User: How can a small helical binder grip a site where nonpolar side chains and strand backbone lie beside charged arginines? The target is a DUF2218 domain-containing protein, possibly just one domain of it, and the minibinder has 65 residues.

Target sequence: MGMISASNAVRTATGMIRRLKPGYRLELLSFKKDRSVTITRLGPGSLVVAEAGFEHHRWEVGEDEALRLLRDAIDREFPRSHQLRFSVRQDAGAE

Starting binder: SRAMKYAAMFLMEMIRALGPEGVADILANPDEAGLFLQNLQSYVKNKLAEEEGGEEEEEEEEEDQ

This is the structural model for those sequences.
């Protein structure tokens, strides 16, 4: 798991969301790993955005709305972070 | 070298998740390529720091929420 600058998080996720393979998940975590925002690709035009921390949400949406929800979730969950933990992984449900 | 090992690991994870065409598209766009390299540098830096001293991210500020 790597670290990225929190100020780069939205741009990084924007580029990755459009290219993420089905079944793969981009995950952003706080340093303590107690807050998270994730994006999982289900298929063409279909993503799940999930938030867990100060608030808890899960949405299944298209790419444009996913980016909007991601920005809001990052602002809510990581308001004072300088760096975020970041990973991309295949979902555990893969055969 | 260890730095090259960690850079290769980052690249392989990105190729698995985005596909080789996805990574190639990123690298062909200068703005996206720059960000990709920043993230690669950050990954390698953190991996080397973990090896040297066990990581303590004392820079900051995220505690006490």
């Amino acid at each position: 798991m790597g670290m990225i600058s929190a100020s780069n998080a939205v741009r990084t996720a924007t580029g990755m969301i459009r290219r993420l393979k089905p079944g793969y998940r981009l995950e952003l975590l706080s340093f303590k790993k107690d807050r998270s925002v994730t994006i999982t690709r289900l298929g063409p035009g279909s993503l799940v955005v999930a938030e867990a921390g100060f608030e808890h949400h899960r949405w299944e949406v298209g790419e444009d709305e996913a980016l909007r929800l991601l920005r809001d979730a990052i602002d809510r969950e990581f308001p004072r972070s300088h760096q975020l933990r970041f990973s991309v992984r295949q979902d555990a449900g893969a055969e | 070298s260890r730095a090259m090992k960690y850079a290769a690991m980052f690249l392989m994870e990105m190729i698995r998740a985005l596909g080789p065409e996805g990574v190639a598209d990123i690298l062909a766009n200068p703005d996206e390529a720059g960000l990709f390299l920043q993230n690669l540098q950050s990954y390698v830096k953190n991996k080397l720091a973990e090896e040297e001293g066990g990581e303590e991210e004392e820079e900051e500020e995220e505690e006490d929420q």

Model: It has to cover nonpolar surface while giving partners to the polar groups it buries. All structures and outcomes here are computed predictions, untested by experiment. Each round is compared with the parent sequence, the best design up to that point.

User: What does N39Y do in the binder's third helix?

Model: Predicted affinity increases. N39 touches target I4 and hydrogen-bonds to T12, whereas tyrosine lies against target G2, I4 and F86 and bonds to the F86 backbone. A ring with a polar tip seems to suit these strands, although the binder's first helix loses some contacts. Y39 enters the parent sequence.

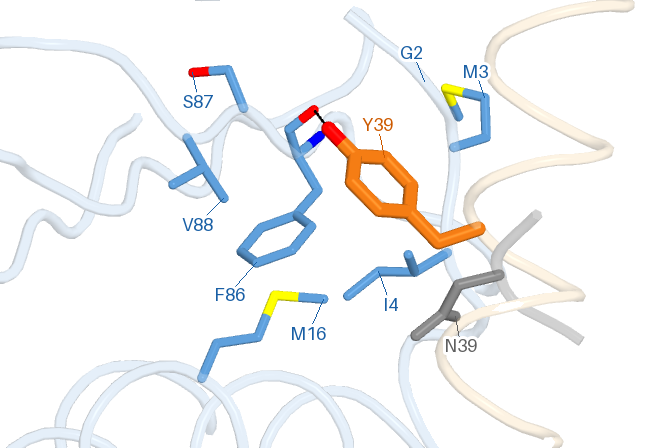
N39Y near target I4, M16 and F86, with the old side chain gray, the new one orange and target residues blue. Each close-up shows one of several predicted models, with close polar atoms joined by dashes; the text goes by what most predictions agree on, which may be fewer bonds.

User: And E13Q, I26G and D31L together?

Model: Computed binding goes down sharply. Glycine gives up the contact of I26 with target R19, L31 reaches target R11, and position 13 stays unengaged. Glycine may also loosen the second helix, but this round cannot single out a cause.

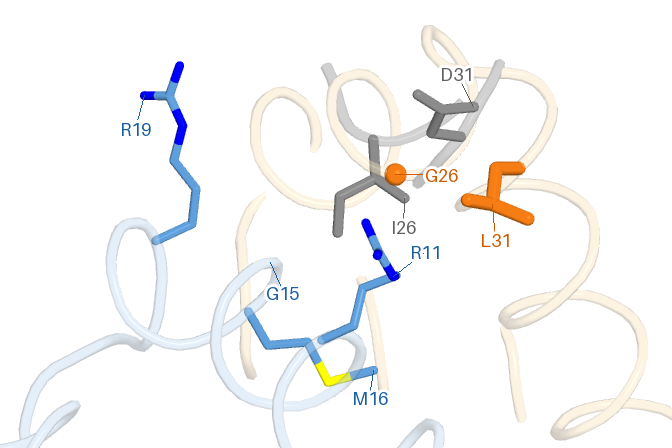
I26G and D31L with target R11, G15, M16 and R19.

User: What about S42N?

Model: It is predicted to weaken binding. Both residues hydrogen-bond to the backbone of target M3, but only serine also nestles against that residue, so the smaller side chain may fit this pose better.

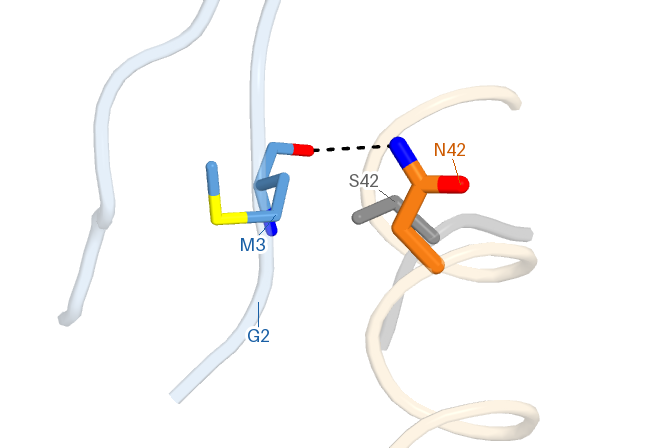
S42N beside target G2 and M3.

User: How do G22F, E58K and E59D fare?

Model: The variant is inferior by the score. F22 reaches target M16 and R19, and R19 trades its contacts with binder I26 and E32 for a salt bridge to binder D25. Both tail positions lose a faint contact with target F31. The rearrangement around R19 may be costly, though the changes are not separated.

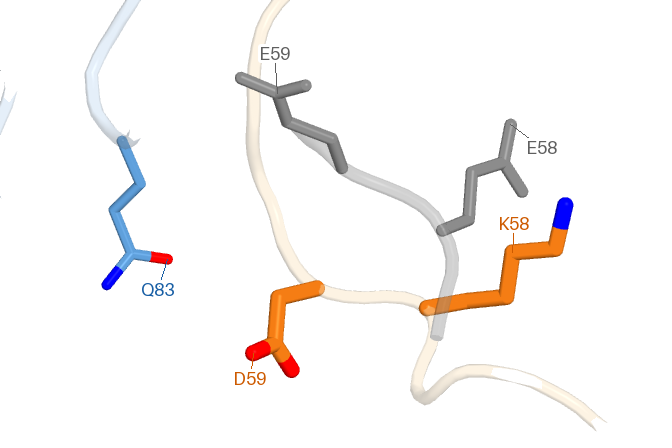
E58K and E59D with target Q83, the old binder overlaid on the new pose.

User: What happens with E13F, L18F and L35P?

Model: Computed binding goes up, and all three join the parent sequence. Where E13 has no lasting partner, F13 meets target Y24, V88, R89 and Q90. F18 keeps leucine's contacts with target M16, R19 and L20 and adds V88. P35 retains target T12 but exchanges N8 and R11 for I4 and F86. The binder shifts, and its Y39 now bonds to the backbone of target V88. Broader nonpolar coverage plausibly helps, but the credit belongs to the set.

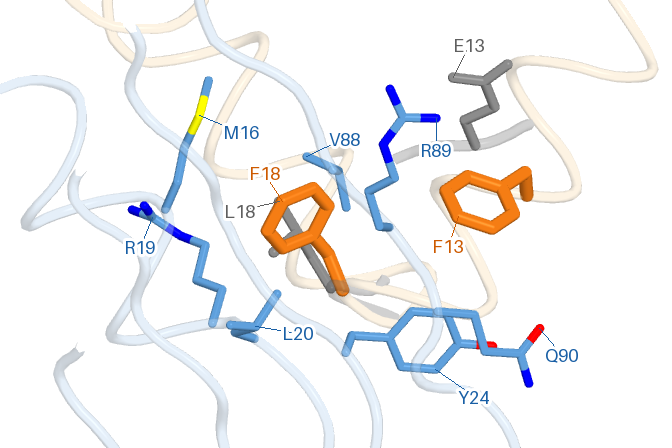
E13F and L18F among target M16, R19, L20, Y24 and V88.

User: What does Y39L do?

Model: Predicted affinity decreases greatly. Y39 spans target M1, G2, F86, S87 and V88. Leucine, in a shifted pose, meets G2, I4 and F86 and has no hydroxyl to offer the V88 backbone. Nonpolar character alone appears insufficient here.

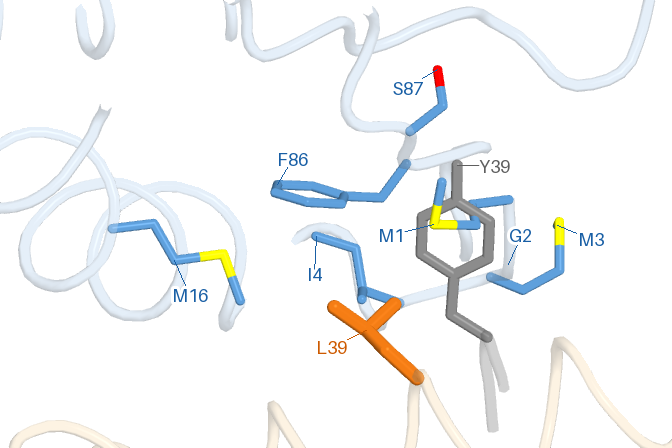
Y39L near target M1, G2, I4, F86 and S87.

User: And M14E, in the first helix?

Model: This is predicted to be strongly deleterious. Methionine rests on target V88, which glutamate only grazes. The binder moves and loses salt bridges to target R11 and R19. A charge is probably poorly tolerated beside this nonpolar patch.

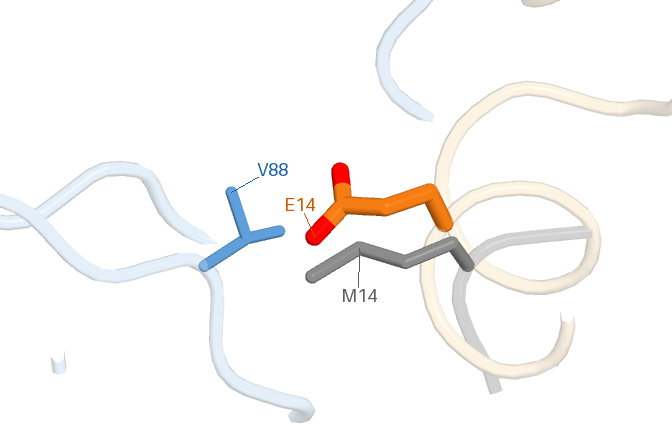
M14E beside target V88.

User: What about E57A, in the tail?

Model: It is predicted to be neutral. Neither residue holds a contact with the target, and the parent sequence keeps E57.

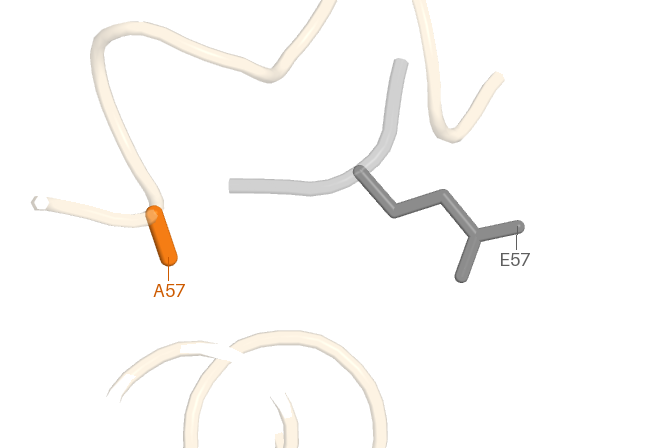
E57A with the old binder overlaid on the new pose and no target residue close enough to draw.

User: How does E62Y compare?

Model: Computed binding is essentially unchanged. Glutamate skims target F31 and tyrosine skims target K33, so the ring apparently finds nowhere to settle. The change is not kept.

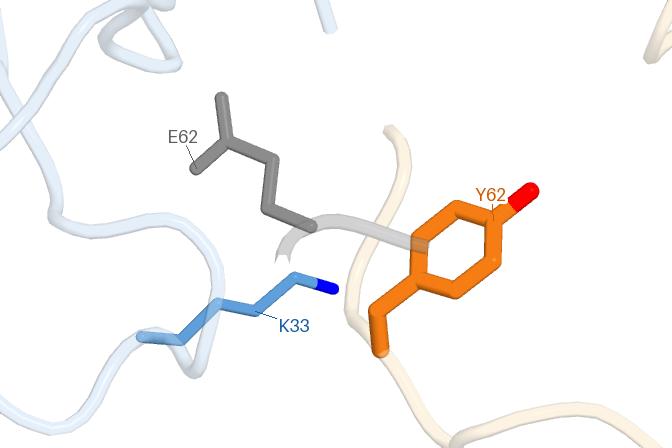
E62Y near target K33, the old binder overlaid on the new pose.

User: What comes of D25N, in the second helix?

Model: Predicted affinity holds about level. Asparagine stays against target R19 but loses aspartate's salt bridge. That charge may be dispensable because binder E32 also pairs with R19. The parent sequence retains D25.

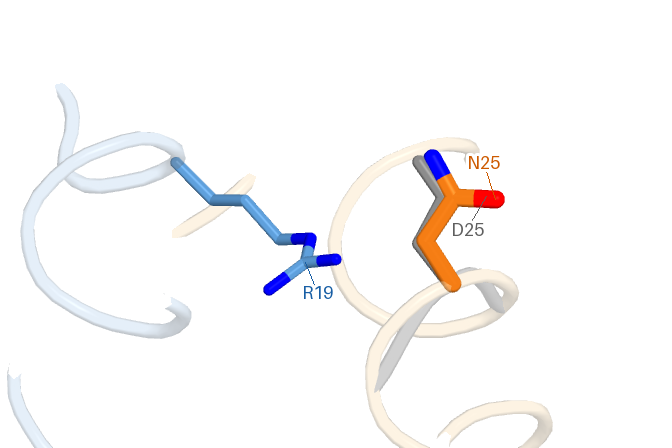
D25N beside target R19.

User: And Q38E, Y39A and E62I?

Model: Together they are far inferior by the score. Position 38 moves from target M3 to I4 and hydrogen-bonds to S5, while I62 has no steady partner. A39 keeps only target F86, and in the altered pose binder F13 leaves target Y24, V88 and R89. Losing tyrosine is a likely cause, given Y39L, but is not isolated here.

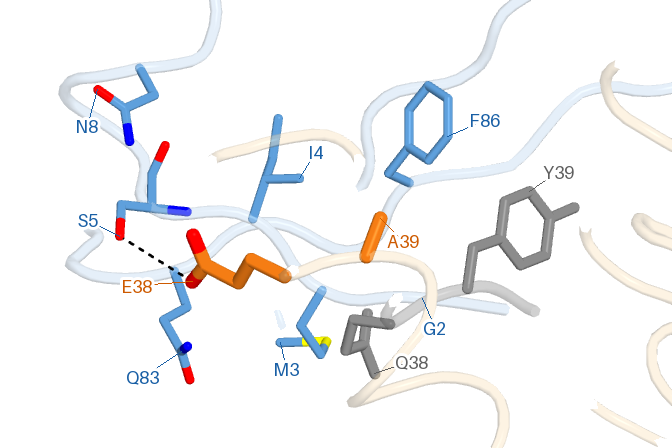
Q38E and Y39A with target M3, I4, S5 and F86.

User: What do F18E, E32H and S42W give?

Model: Computed binding drops steeply. The variant cannot be placed reliably, so its contacts are unknown. In the parent sequence, F18 covers the patch around target M16 and L20, E32 pairs with target R19, and S42 bonds to the backbone of target M1. Disturbing any of these could contribute.

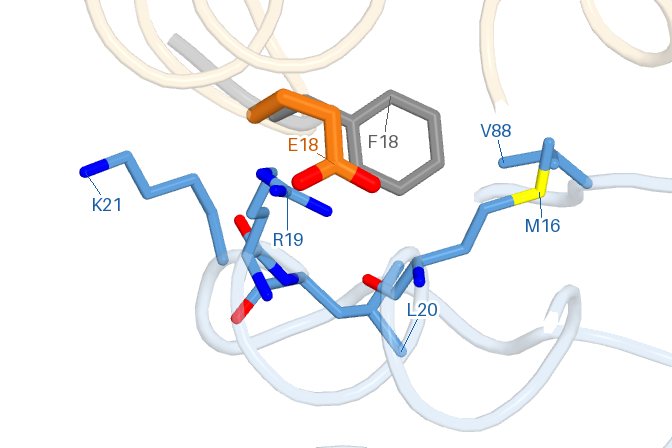
F18E with target M16, R19, L20 and V88, the variant overlaid on the parent's pose.

User: How about F18L, D31I and Y39I?

Model: They are predicted to weaken binding greatly. The pose moves, and L18 lacks the ring's contact with target V88. I31 still touches target R11 but loses the salt bridge to it and the backbone hydrogen bond with target T12. I39 meets target I4 and F86 without bonding to the V88 backbone. Lost reach and lost polar pairing may both matter.

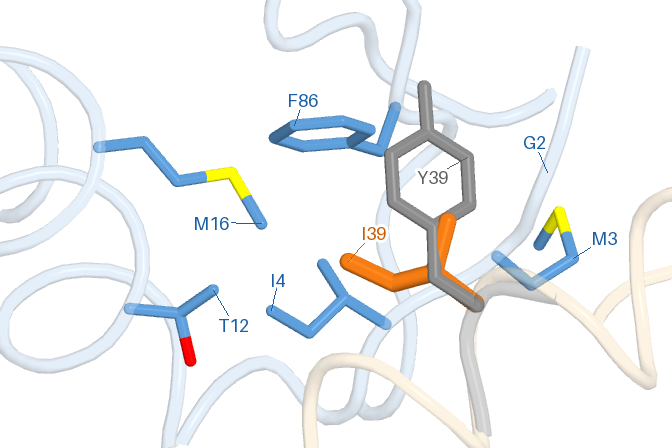
Y39I near target I4, T12 and F86, the old binder overlaid on the new pose.

User: What does Q65D do?

Model: The two designs are comparable by the score. Q65 has no stable contact, while aspartate forms a salt bridge with target R35 and a hydrogen bond to target S81. Such pairings may be worth little on a flexible, solvated tail. Q65 stays.

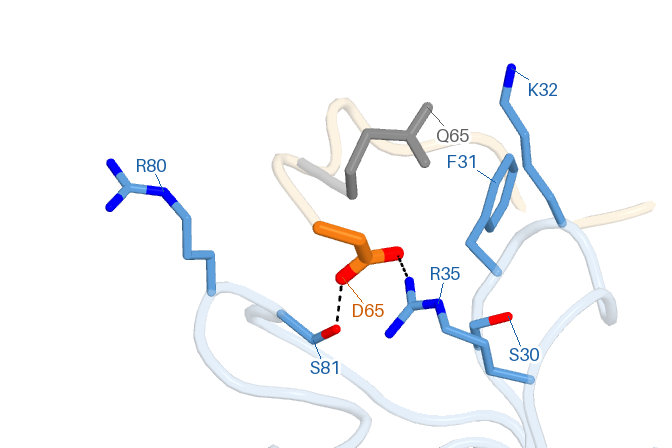
Q65D near target F31, R35, R80 and S81.

User: And D64K?

Model: This charge reversal is predicted to be neutral and is not adopted. Neither side chain engages the target.

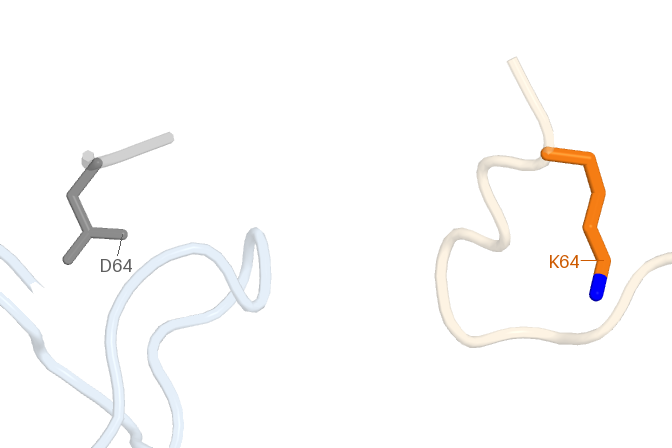
D64K with the old binder overlaid on the new pose and no target residue within drawing range.

User: What follows from F18E, E32W and E62T?

Model: Predicted affinity decreases sharply, and no trustworthy arrangement emerges. The changes remove the ring that covers target M16 and L20, a carboxylate that pairs with target R19, and a tail residue that skims target F31. Burying E18 would plausibly be costly, but both rounds containing it also replace E32.

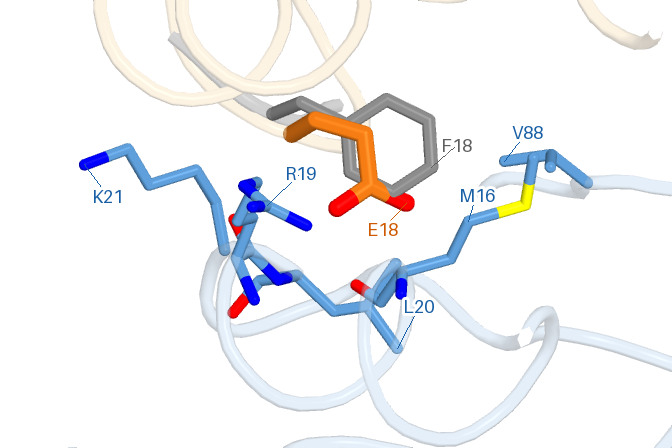
F18E beside target M16, R19, L20 and V88, the variant superposed on the parent's pose.

User: What does S42N do in the present parent sequence?

Model: Computed binding stays about the same, and S42 remains. Either residue now hydrogen-bonds to the backbone of target M1. Serine no longer has a snug contact with target M3 to lose, which may explain why the same change costs something in the earlier pose.

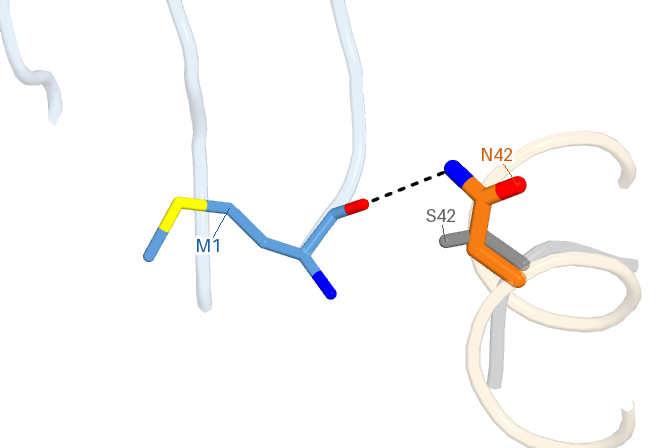
S42N beside target M1.

User: How does P35F fare?

Model: It is predicted to be deleterious. Phenylalanine keeps proline's contacts with target I4, T12 and F86 and adds G2, M3 and M16. However, binder D31 loses its hydrogen bond to target T12, and binder Y39 comes away from target F86. The larger residue seems to gain surface at its neighbors' expense.

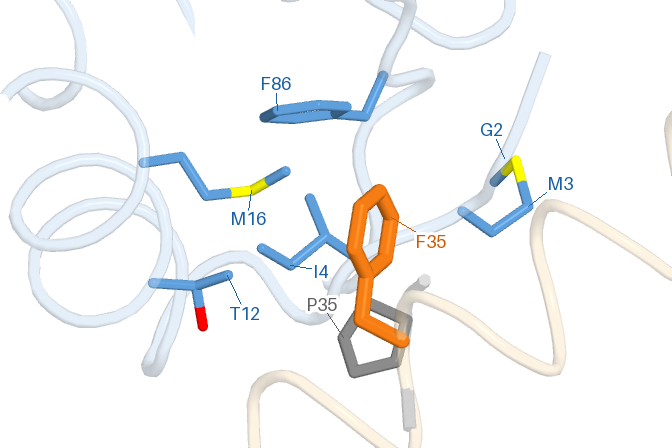
P35F among target I4, T12, M16 and F86.

User: And A17W?

Model: Computed binding goes down a long way. A17 tucks against target Y24, close enough for its backbone to hydrogen-bond with that of target K21. Tryptophan may prevent this approach, but the variant's placement is too uncertain to confirm it.

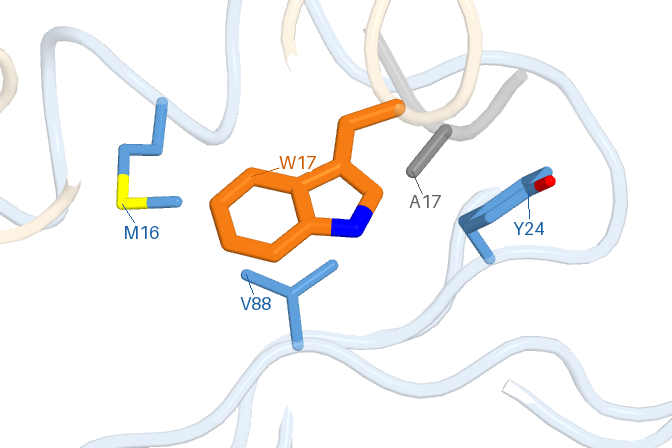
A17W with target M16, Y24 and V88.

User: Which design is best overall?

Model: The one carrying N39Y, E13F, L18F and L35P. It is far superior to the start by the score, and its interface is predicted with confidence.

Final binder: SRAMKYAAMFLMFMIRAFGPEGVADILANPDEAGPFLQYLQSYVKNKLAEEEGGEEEEEEEEEDQ

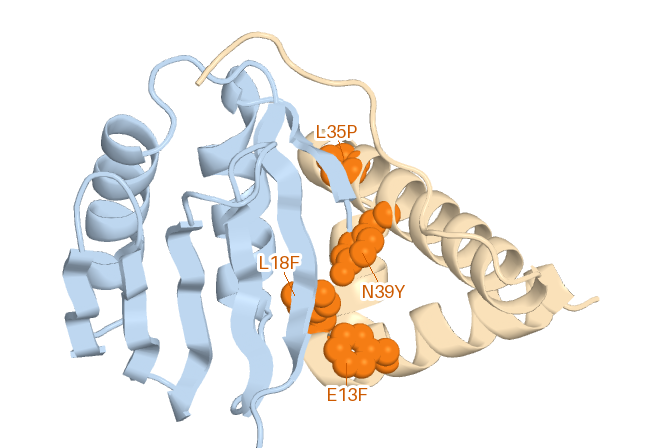
The whole final complex, with the target pale blue, the binder pale orange and side chains that differ from the start as orange spheres.

User: What does this target want from a binder?

Model: The predictions favor aromatic and nonpolar coverage of target M16, L20, Y24, F86 and V88. The clearest preference is tyrosine at binder position 39, where it combines a broad ring with a hydrogen bond to strand backbone. F13, F18 and P35 are favored as a group, with uncharged M14 against target V88 and a small A17 where the backbones meet.

Around that core, binder I26 lies against target M16 and R19, and binder D31 and E32 pair with target R11 and R19 respectively, though none of these three is changed alone. The charge on binder D25 appears optional, position 42 accepts serine or asparagine in the final pose, and single changes in the tail make little difference.

The predictions argue against aliphatic replacements for Y39, bulky rings at 17 or 35, and negative charge at 14 and probably 18. Added contacts are not enough by themselves, especially when they displace existing ones.